The target was a thioredoxin domain-containing protein.

Target sequence: MIPDFTLPLFSGYEYAGQSEVKLSELRGKVVVLNFWASWCKPCEQEAAELQQAWEFYEPTGQVIFLGVDYVDTEPEARIYLQKFHITFANGPDMGTRISQLFRIQGVPETYFIDKTGVLRYVQVGPFTSVGQIQAQIDALLSE

Starting minibinder sequence: QALEDALDDPNGEGFVKSLAKIVEILEDDGTSEETYRRVIRRLKRWLRLFDNDPEYAPFFNAENIKRVLRFFLAEAERRLRERRRRHQ

Structure prediction before any mutation:
Amino acid sequence: MIPDFTLPLFSGYEYAGQSEVKLSELRGKVVVLNFWASWCKPCEQEAAELQQAWEFYEPTGQVIFLGVDYVDTEPEARIYLQKFHITFANGPDMGTRISQLFRIQGVPETYFIDKTGVLRYVQVGPFTSVGQIQAQIDALLSE
Amino acid sequence: QALEDALDDPNGEGFVKSLAKIVEILEDDGTSEETYRRVIRRLKRWLRLFDNDPEYAPFFNAENIKRVLRFFLAEAERRLRERRRRHQ
């Protein structure tokens, strides 16, 4: 059973105008949950792909991307998000509580959660193409 | 003891987990003065290692990780001062 959490969000990276988001309140949407950090070189390799996928699915209203900034600082996180022109919701993993709930092994890791809140796929390590991200999302949307 | 062991492995998965443990320690209001001093010592050691060899951990952006380590060091020092003031 996937754990619930509340993610505080960086100013400028809000969800629906809210400064925090609770995972259980996102039922009805596919959630792409991405753990990353500004110091993580492999995270940089997938950042543009994640953003491109977000832009493709945002207009559908059926998918939400959430970035969870792991073991980092807000100034460094903002530099990273601005560098890759990220526009989806992002916030800090306070006290590493969310990463502990998901038992991540490191960054990047991306969790694909279906519309009913069930974890369906985990990508450990960076995506190498937008197509890899889209394939996982499309599978969940076709259900 | 587990913290000290994790802090001695800067090149592997142990290093990232030891950073995560430091974040937990810094956010715990019950953290002892001794624990803050150990965290401070380890953060300074990591900074020295990255200063001497910027490619010490090749999966990390060395400049970014050093800035993050400096932030945690300043936070640890601030919390140590606050704990001493409350318990003096």

All structures and changes in binding described here were computed, not measured.

The first design changed binder Ile65 to Met and Val68 to Ser, and predicted affinity fell relative to the starting sequence, which remained the parent. Both positions lay in helix 4, where Ile65 had packed against target Trp39 and Val68 against target Trp39, Thr73 and Glu76. The variant could not be placed reliably on the target. A small, polar serine may have covered the tryptophan poorly, although the two replacements were not separated.

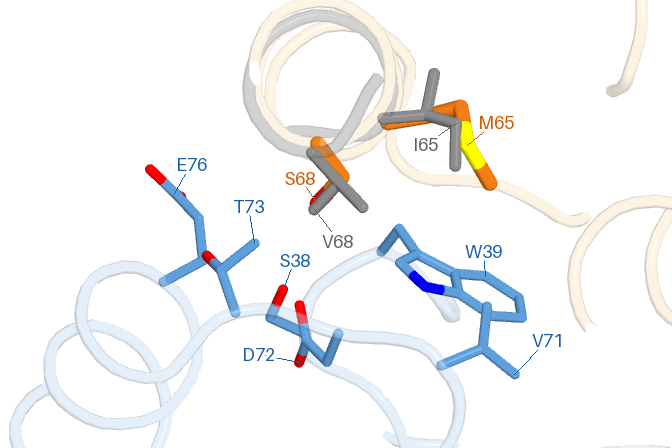
Binder Val68 to Ser and Ile65 to Met near target Trp39, Thr73 and Glu76, with old side chains in gray, new ones in orange and target residues in blue. Only one of the repeated predictions is pictured each time, with dashes for its possible hydrogen bonds; a bond that most other predictions lack is treated as absent in the text.

Changing binder Glu24 to Arg, Glu27 to Arg, Asn61 to Ser and Phe72 to Val was strongly disfavored by the calculation. In the parent's helix 2, Glu24 hydrogen-bonded to target Thr96 and Gln100, and Glu27 to the backbone of target Gly95. Loop residue Asn61 paired its backbone with that of target Trp39, and Phe72 in helix 4 rested on target Val71. No dependable complex emerged, so the two charge reversals and the loss of an aromatic ring were only possible causes.

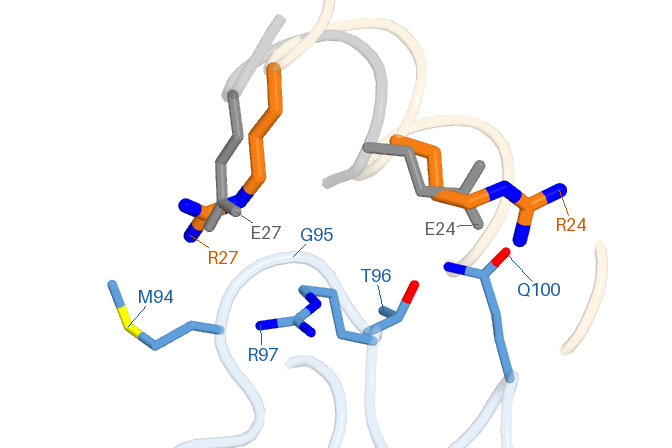
Binder Glu24 to Arg and Glu27 to Arg beside target Gly95, Thr96 and Gln100.

With binder Glu27 changed to Tyr and Asn64 to Glu, computed binding stayed about level, and the parent was kept. Tyr27 made no persistent contact, while Glu64 in helix 4 still lay against target Trp39 but lacked the asparagine's hydrogen bond to the backbone of target Ser38. Binder Val68 also lost contact with target Thr73. Binder Asn61 may have compensated, since it gained hydrogen bonds to the target's Ser38 backbone and Glu44, along with packing against Lys41.

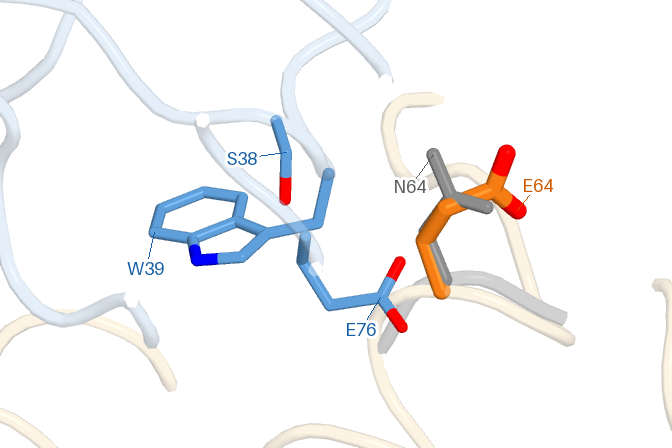
Binder Asn64 to Glu with target Ser38, Trp39 and Glu76.

A design combining Val16 to Tyr, Pro58 to Trp, Asn64 to Tyr and Val68 to Ser was a much poorer predicted binder. Val16 in helix 2 had contacted target Trp39 and Tyr70, whereas Pro58, in a loop, had only grazed target Lys41. The new binding geometry was uncertain. Three of the replaced residues had bordered target Trp39, so crowding by the tyrosines or lost packing at binder position 68 could have disturbed that site.

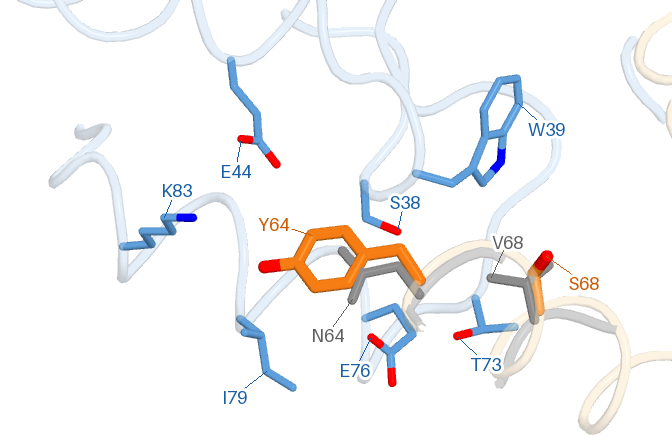
Binder Asn64 to Tyr and Val68 to Ser, superimposed on the parent's pose, near target Trp39, Glu44 and Glu76.

Computed binding went down when binder Glu24 to Gln was paired with Val68 to Ser. The replacements affected the residue that hydrogen-bonded to target Thr96 and Gln100 and the one that spanned target Trp39, Thr73 and Glu76, and their new contacts could not be assigned. Every design containing Ser68 had fared worse than the parent, which suggested a need for nonpolar bulk there without isolating it.

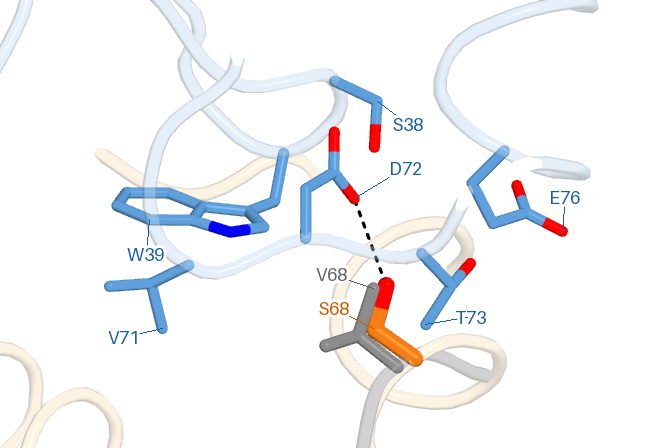
Binder Val68 to Ser among target Trp39, Thr73 and Glu76.

Together, the binder replacements Ala20 to Met, Val23 to Ile, Asn61 to Val and Ile65 to Met were expected to hurt. In helix 2, Ala20 had lightly touched target Tyr70, Val71 and Thr96, and Val23 had sat against target Gly95 and Thr96. The other two residues had both contacted target Trp39. The calculation did not settle on a bound arrangement. Methionine may have been too large for position 20, or the branched valine may have distorted the loop at position 61.

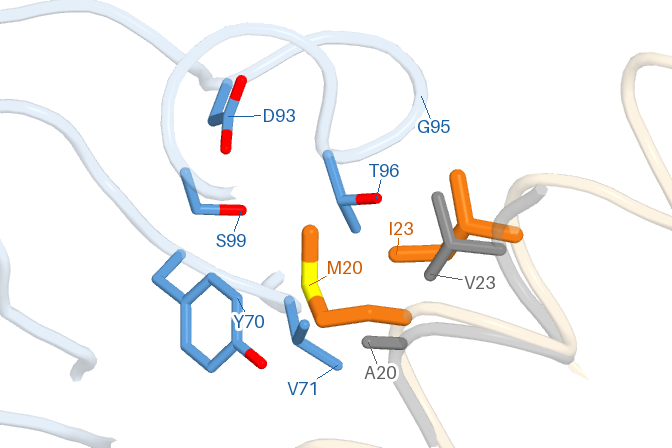
Binder Val23 to Ile and Ala20 to Met, overlaid on the parent's pose, with target Tyr70, Val71, Gly95 and Thr96.

After binder Leu19 was changed to Met and Glu27 to Gln, predicted affinity fell sharply. Leu19 in helix 2 had packed against target Val71, and Glu27 had bonded to the backbone of target Gly95. The variant gave no trustworthy pose. Because an earlier design had tolerated losing the Glu27 bond, the more flexible methionine was a plausible cause, but this remained an inference.

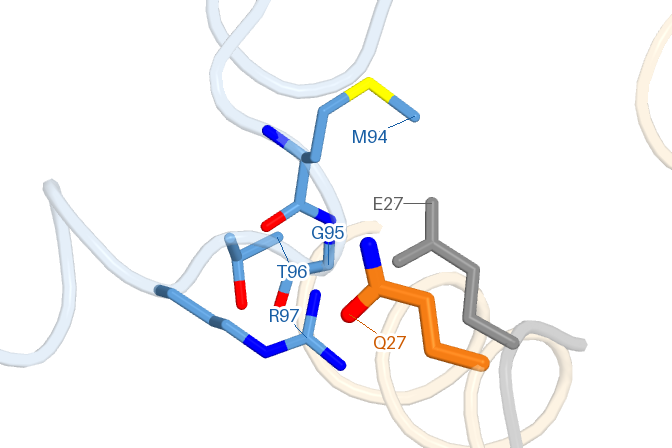
Binder Glu27 to Gln, placed on the parent's pose, beside target Met94, Gly95 and Thr96.

Binder Glu24 to Asp with Arg67 to Tyr was heavily disfavored by the calculation. Arg67 in helix 4 had lain along target Glu76 and formed a salt bridge with it, which a neutral tyrosine could not reproduce. Aspartate, one carbon shorter than glutamate, may also have fallen short of target Thr96 and Gln100. The modelled complex was too uncertain to confirm either explanation.

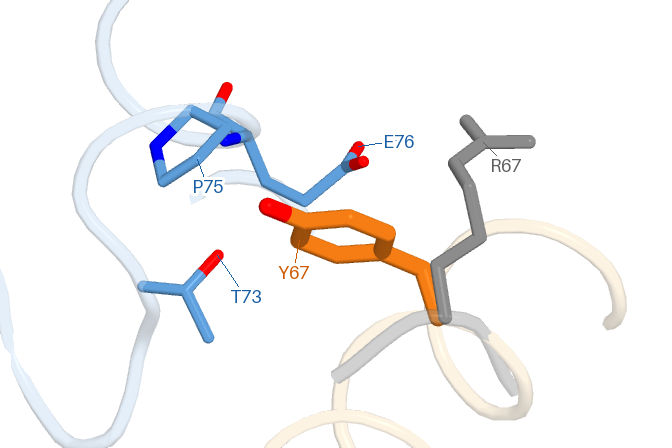
Binder Arg67 to Tyr, superimposed on the parent's pose, with target Thr73, Pro75 and Glu76.

When binder Asn64 was changed to Lys and Phe71 to Gln, predicted affinity rose sharply, and this design became the parent. Lys64 gave up the bond to the target's Ser38 backbone but stayed against Trp39 and formed a salt bridge with Glu44, despite the like charge of target Lys83 nearby. In helix 4, Phe71 had simply packed against target Thr73, whereas Gln71 kept that contact and hydrogen-bonded to target Thr73 and Glu76. Both replacements plausibly matched their polar surroundings better, though neither could be credited alone. Elsewhere, binder Glu27 gained contact with target Met94, and binder Phe72 with target Asp72 and Thr73. Binder Asn61 and Val68 lost packing against target Trp39 and Thr73, respectively.

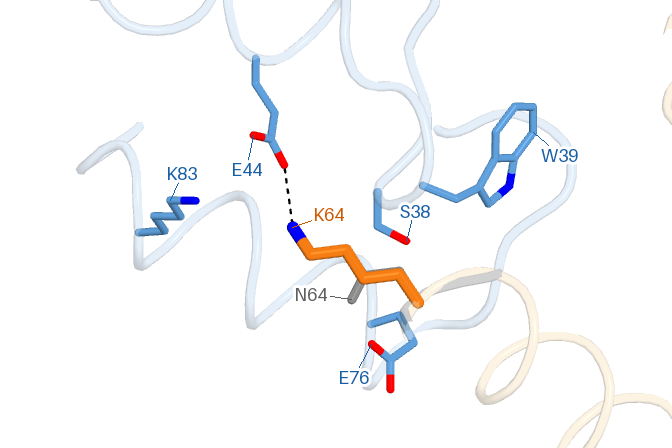
Binder Asn64 to Lys with target Ser38, Trp39, Glu44 and Lys83.

The design carrying Val23 to His, Glu24 to Gln, Phe59 to Gln and Ile65 to Met was a better predicted binder, and all four replacements were carried forward. The contacts did not explain the gain. Val23 had touched target Val71, Gly95 and Thr96 in the parent, but His23 retained only the first, and Gln24 traded hydrogen bonds with target Thr96 and Gln100 for packing against Gly95. Loop residue Gln59 preserved a backbone-to-backbone bond with target Lys41, and Met65 remained on target Trp39. The acceptance of Gln24 and Met65 strengthened the earlier case against Ser68.

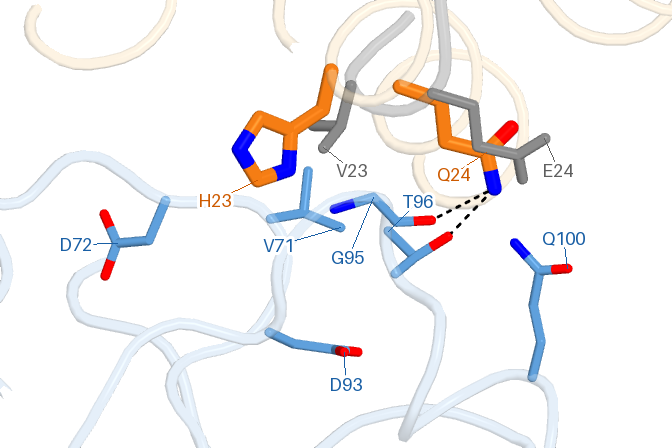
Binder Val23 to His and Glu24 to Gln near target Val71, Gly95, Thr96 and Gln100.

Changing binder Val16 to Met and Leu19 to Phe was favored by the calculation, giving a new parent. Met16 maintained the contacts with target Trp39 and Tyr70. Phe19 still met target Val71, as leucine had, and also reached target Trp39. The larger nonpolar side chains probably filled this hydrophobic patch more completely, although their separate contributions were unknown.

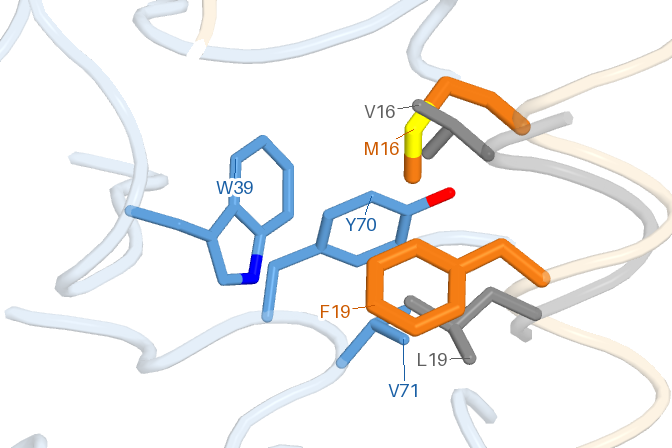
Binder Val16 to Met and Leu19 to Phe against target Trp39, Tyr70 and Val71.

With binder Phe19 to Tyr, Glu55 to Ser, Gln59 to Tyr and Phe72 to Asp, computed binding went down steeply. The two phenylalanines had flanked target Val71, with Phe19 also touching target Trp39 and Phe72 touching target Thr73. Loop residue Glu55 had only brushed target Lys41, which Gln59 held through its backbone. No reliable pose was obtained, but placing a hydroxyl and a negative charge against largely nonpolar surface could have been costly.

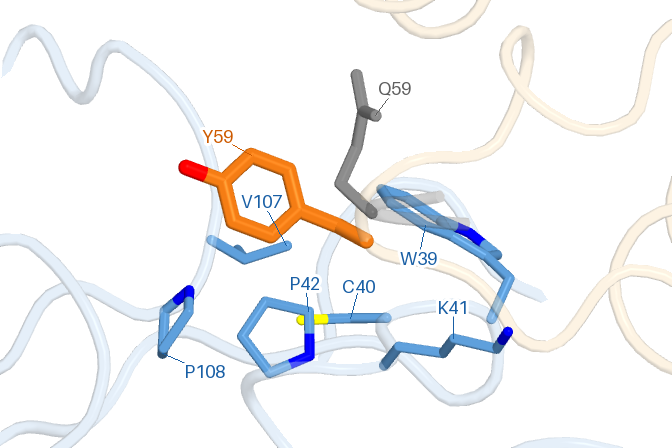
Binder Gln59 to Tyr, overlaid on the parent's pose, near target Trp39, Lys41 and Pro42.

Binder His23 to Tyr and Glu27 to Phe left predicted affinity essentially unchanged and were not retained. Tyr23 contacted target Val71, Gly95 and Thr96 and hydrogen-bonded to the backbone of target Asp93. Phe27 lay across target Met94, Gly95 and Arg97 but lacked the glutamate's bond to the Gly95 backbone. Binder Phe72 gained contact with target Asp72, while binder Gln24 lost its packing against target Gly95. The gains and losses may have cancelled.

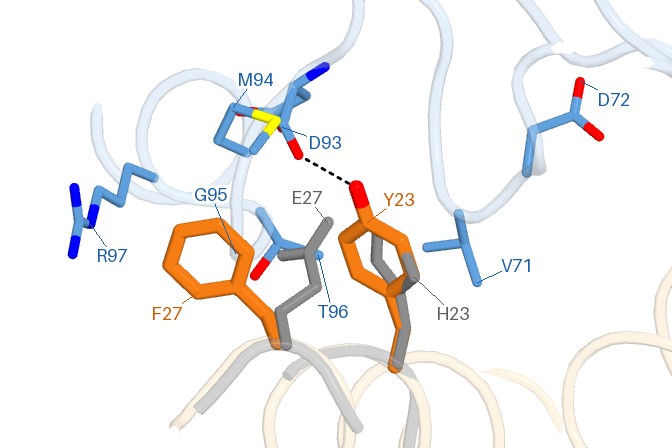
Binder His23 to Tyr and Glu27 to Phe with target Val71, Asp93, Met94, Gly95 and Arg97.

Two binder loop replacements, Asp29 to Pro and Pro58 to Asp, were expected to hurt. Position 29 had no lasting target contact in either form, and Asp58 turned a glancing contact with target Lys41 into a backbone hydrogen bond. The interface therefore offered no explanation, although adding one proline and removing another could have altered the shape or flexibility of the loops.

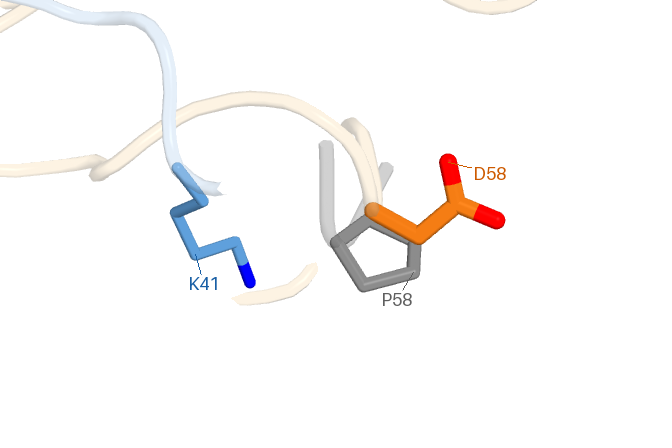
Binder Pro58 to Asp beside target Lys41.

Changing binder Lys17 to Arg and Asn61 to Asp made little difference to computed binding, so the parent stood. Neither residue at position 17 in helix 2 engaged the target consistently. Asp61 kept the backbone bond to target Trp39 and the contact with target Lys41, but lost the packing on Trp39 that Asn61 showed in this parent and brought a like charge near target Glu44. The preserved backbone bond may have mattered more than these side-chain changes.

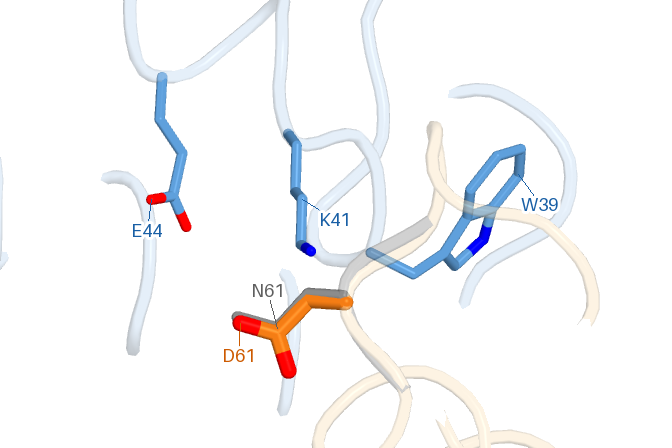
Binder Asn61 to Asp with target Trp39, Lys41 and Glu44.

Combining His23 to Leu, Gln59 to Glu, Arg67 to Gly and Phe72 to Ser produced a poorer predicted binder. Leu23 contacted target Val71 and Asp72, and Glu59 kept the backbone bond to target Lys41. However, Gly67 lost the salt bridge to target Glu76, and Ser72 left target Val71 and scarcely reached Thr73. Binder Phe19, Gln24 and Lys64 also lost, respectively, packing on target Trp39, a hydrogen bond to Thr96 present in this parent, and the salt bridge to Glu44. New contacts from binder Val68 and Gln71 to target Asp72 and Pro75 apparently did not compensate.

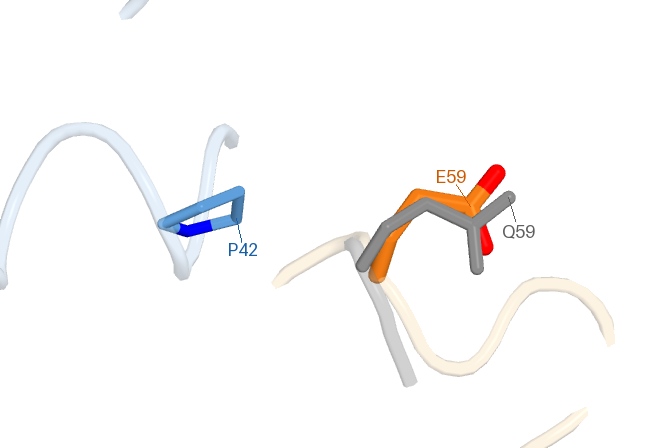
Binder Gln59 to Glu near target Pro42.

Binder Gly30 to Asn with Phe60 to Tyr was neither favored nor disfavored by the calculation, and the parent was kept. Both positions lay in loops. Residue 30 formed no stable target contact before or after, and Tyr60 met target Trp39 as phenylalanine had, suggesting that either aromatic ring could serve.

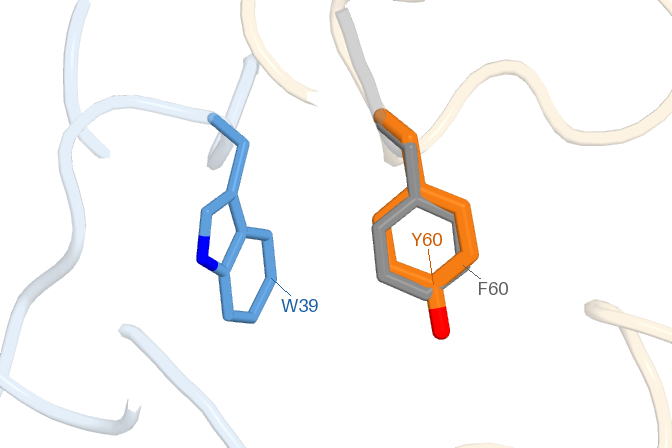
Binder Phe60 to Tyr against target Trp39.

The best design overall combined Val16 to Met, Leu19 to Phe, Val23 to His, Glu24 to Gln, Phe59 to Gln, Asn64 to Lys, Ile65 to Met and Phe71 to Gln. It was a far better predicted binder than the starting sequence, and its interface was modelled with confidence.

Final binder sequence: QALEDALDDPNGEGFMKSFAKIHQILEDDGTSEETYRRVIRRLKRWLRLFDNDPEYAPQFNAEKMKRVLRQFLAEAERRLRERRRRHQ

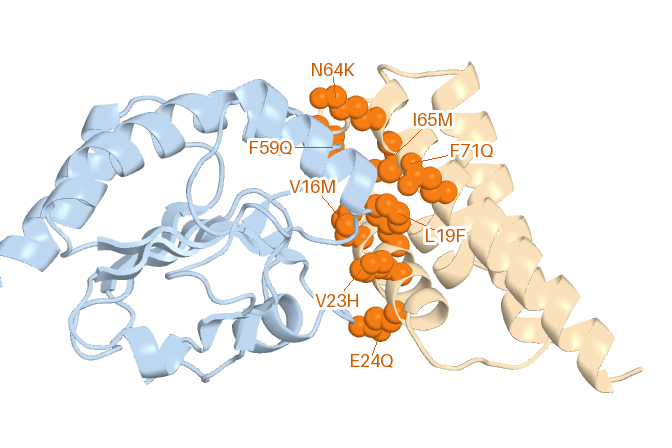
The whole final complex, with the target in pale blue, the binder in pale orange and side chains that differ from the start as orange spheres.

Overall, the predictions favored a hydrophobic center around target Trp39, Tyr70 and Val71. The binder supplied it through large nonpolar side chains, with Met16, Phe19, Phe60 and Met65 on the tryptophan and Phe19 and Phe72 on the valine. Tyrosine also served at position 60. Beside this center, they favored complementary polar groups on helix 4: Lys64 paired with target Glu44, Arg67 with target Glu76, and Gln71 hydrogen-bonded to target Thr73 and Glu76.

Binder positions 59 and 61 held target Lys41 and Trp39 through backbone bonds and accepted more than one side chain. Binder positions 23, 24 and 27, facing target Val71 and the loop around Gly95, also allowed some variety, although large aromatic residues at 23 and 27 brought no predicted gain.

The calculation disfavored designs that put serine at binder position 68, removed Arg67, or exchanged Phe72 for a small or charged residue. The same held for designs with arginines at 24 and 27, methionine or tyrosine at 19, or the paired proline changes in the loops. Because all of these replacements were made in combination, each preference was an inference from the designs that shared it.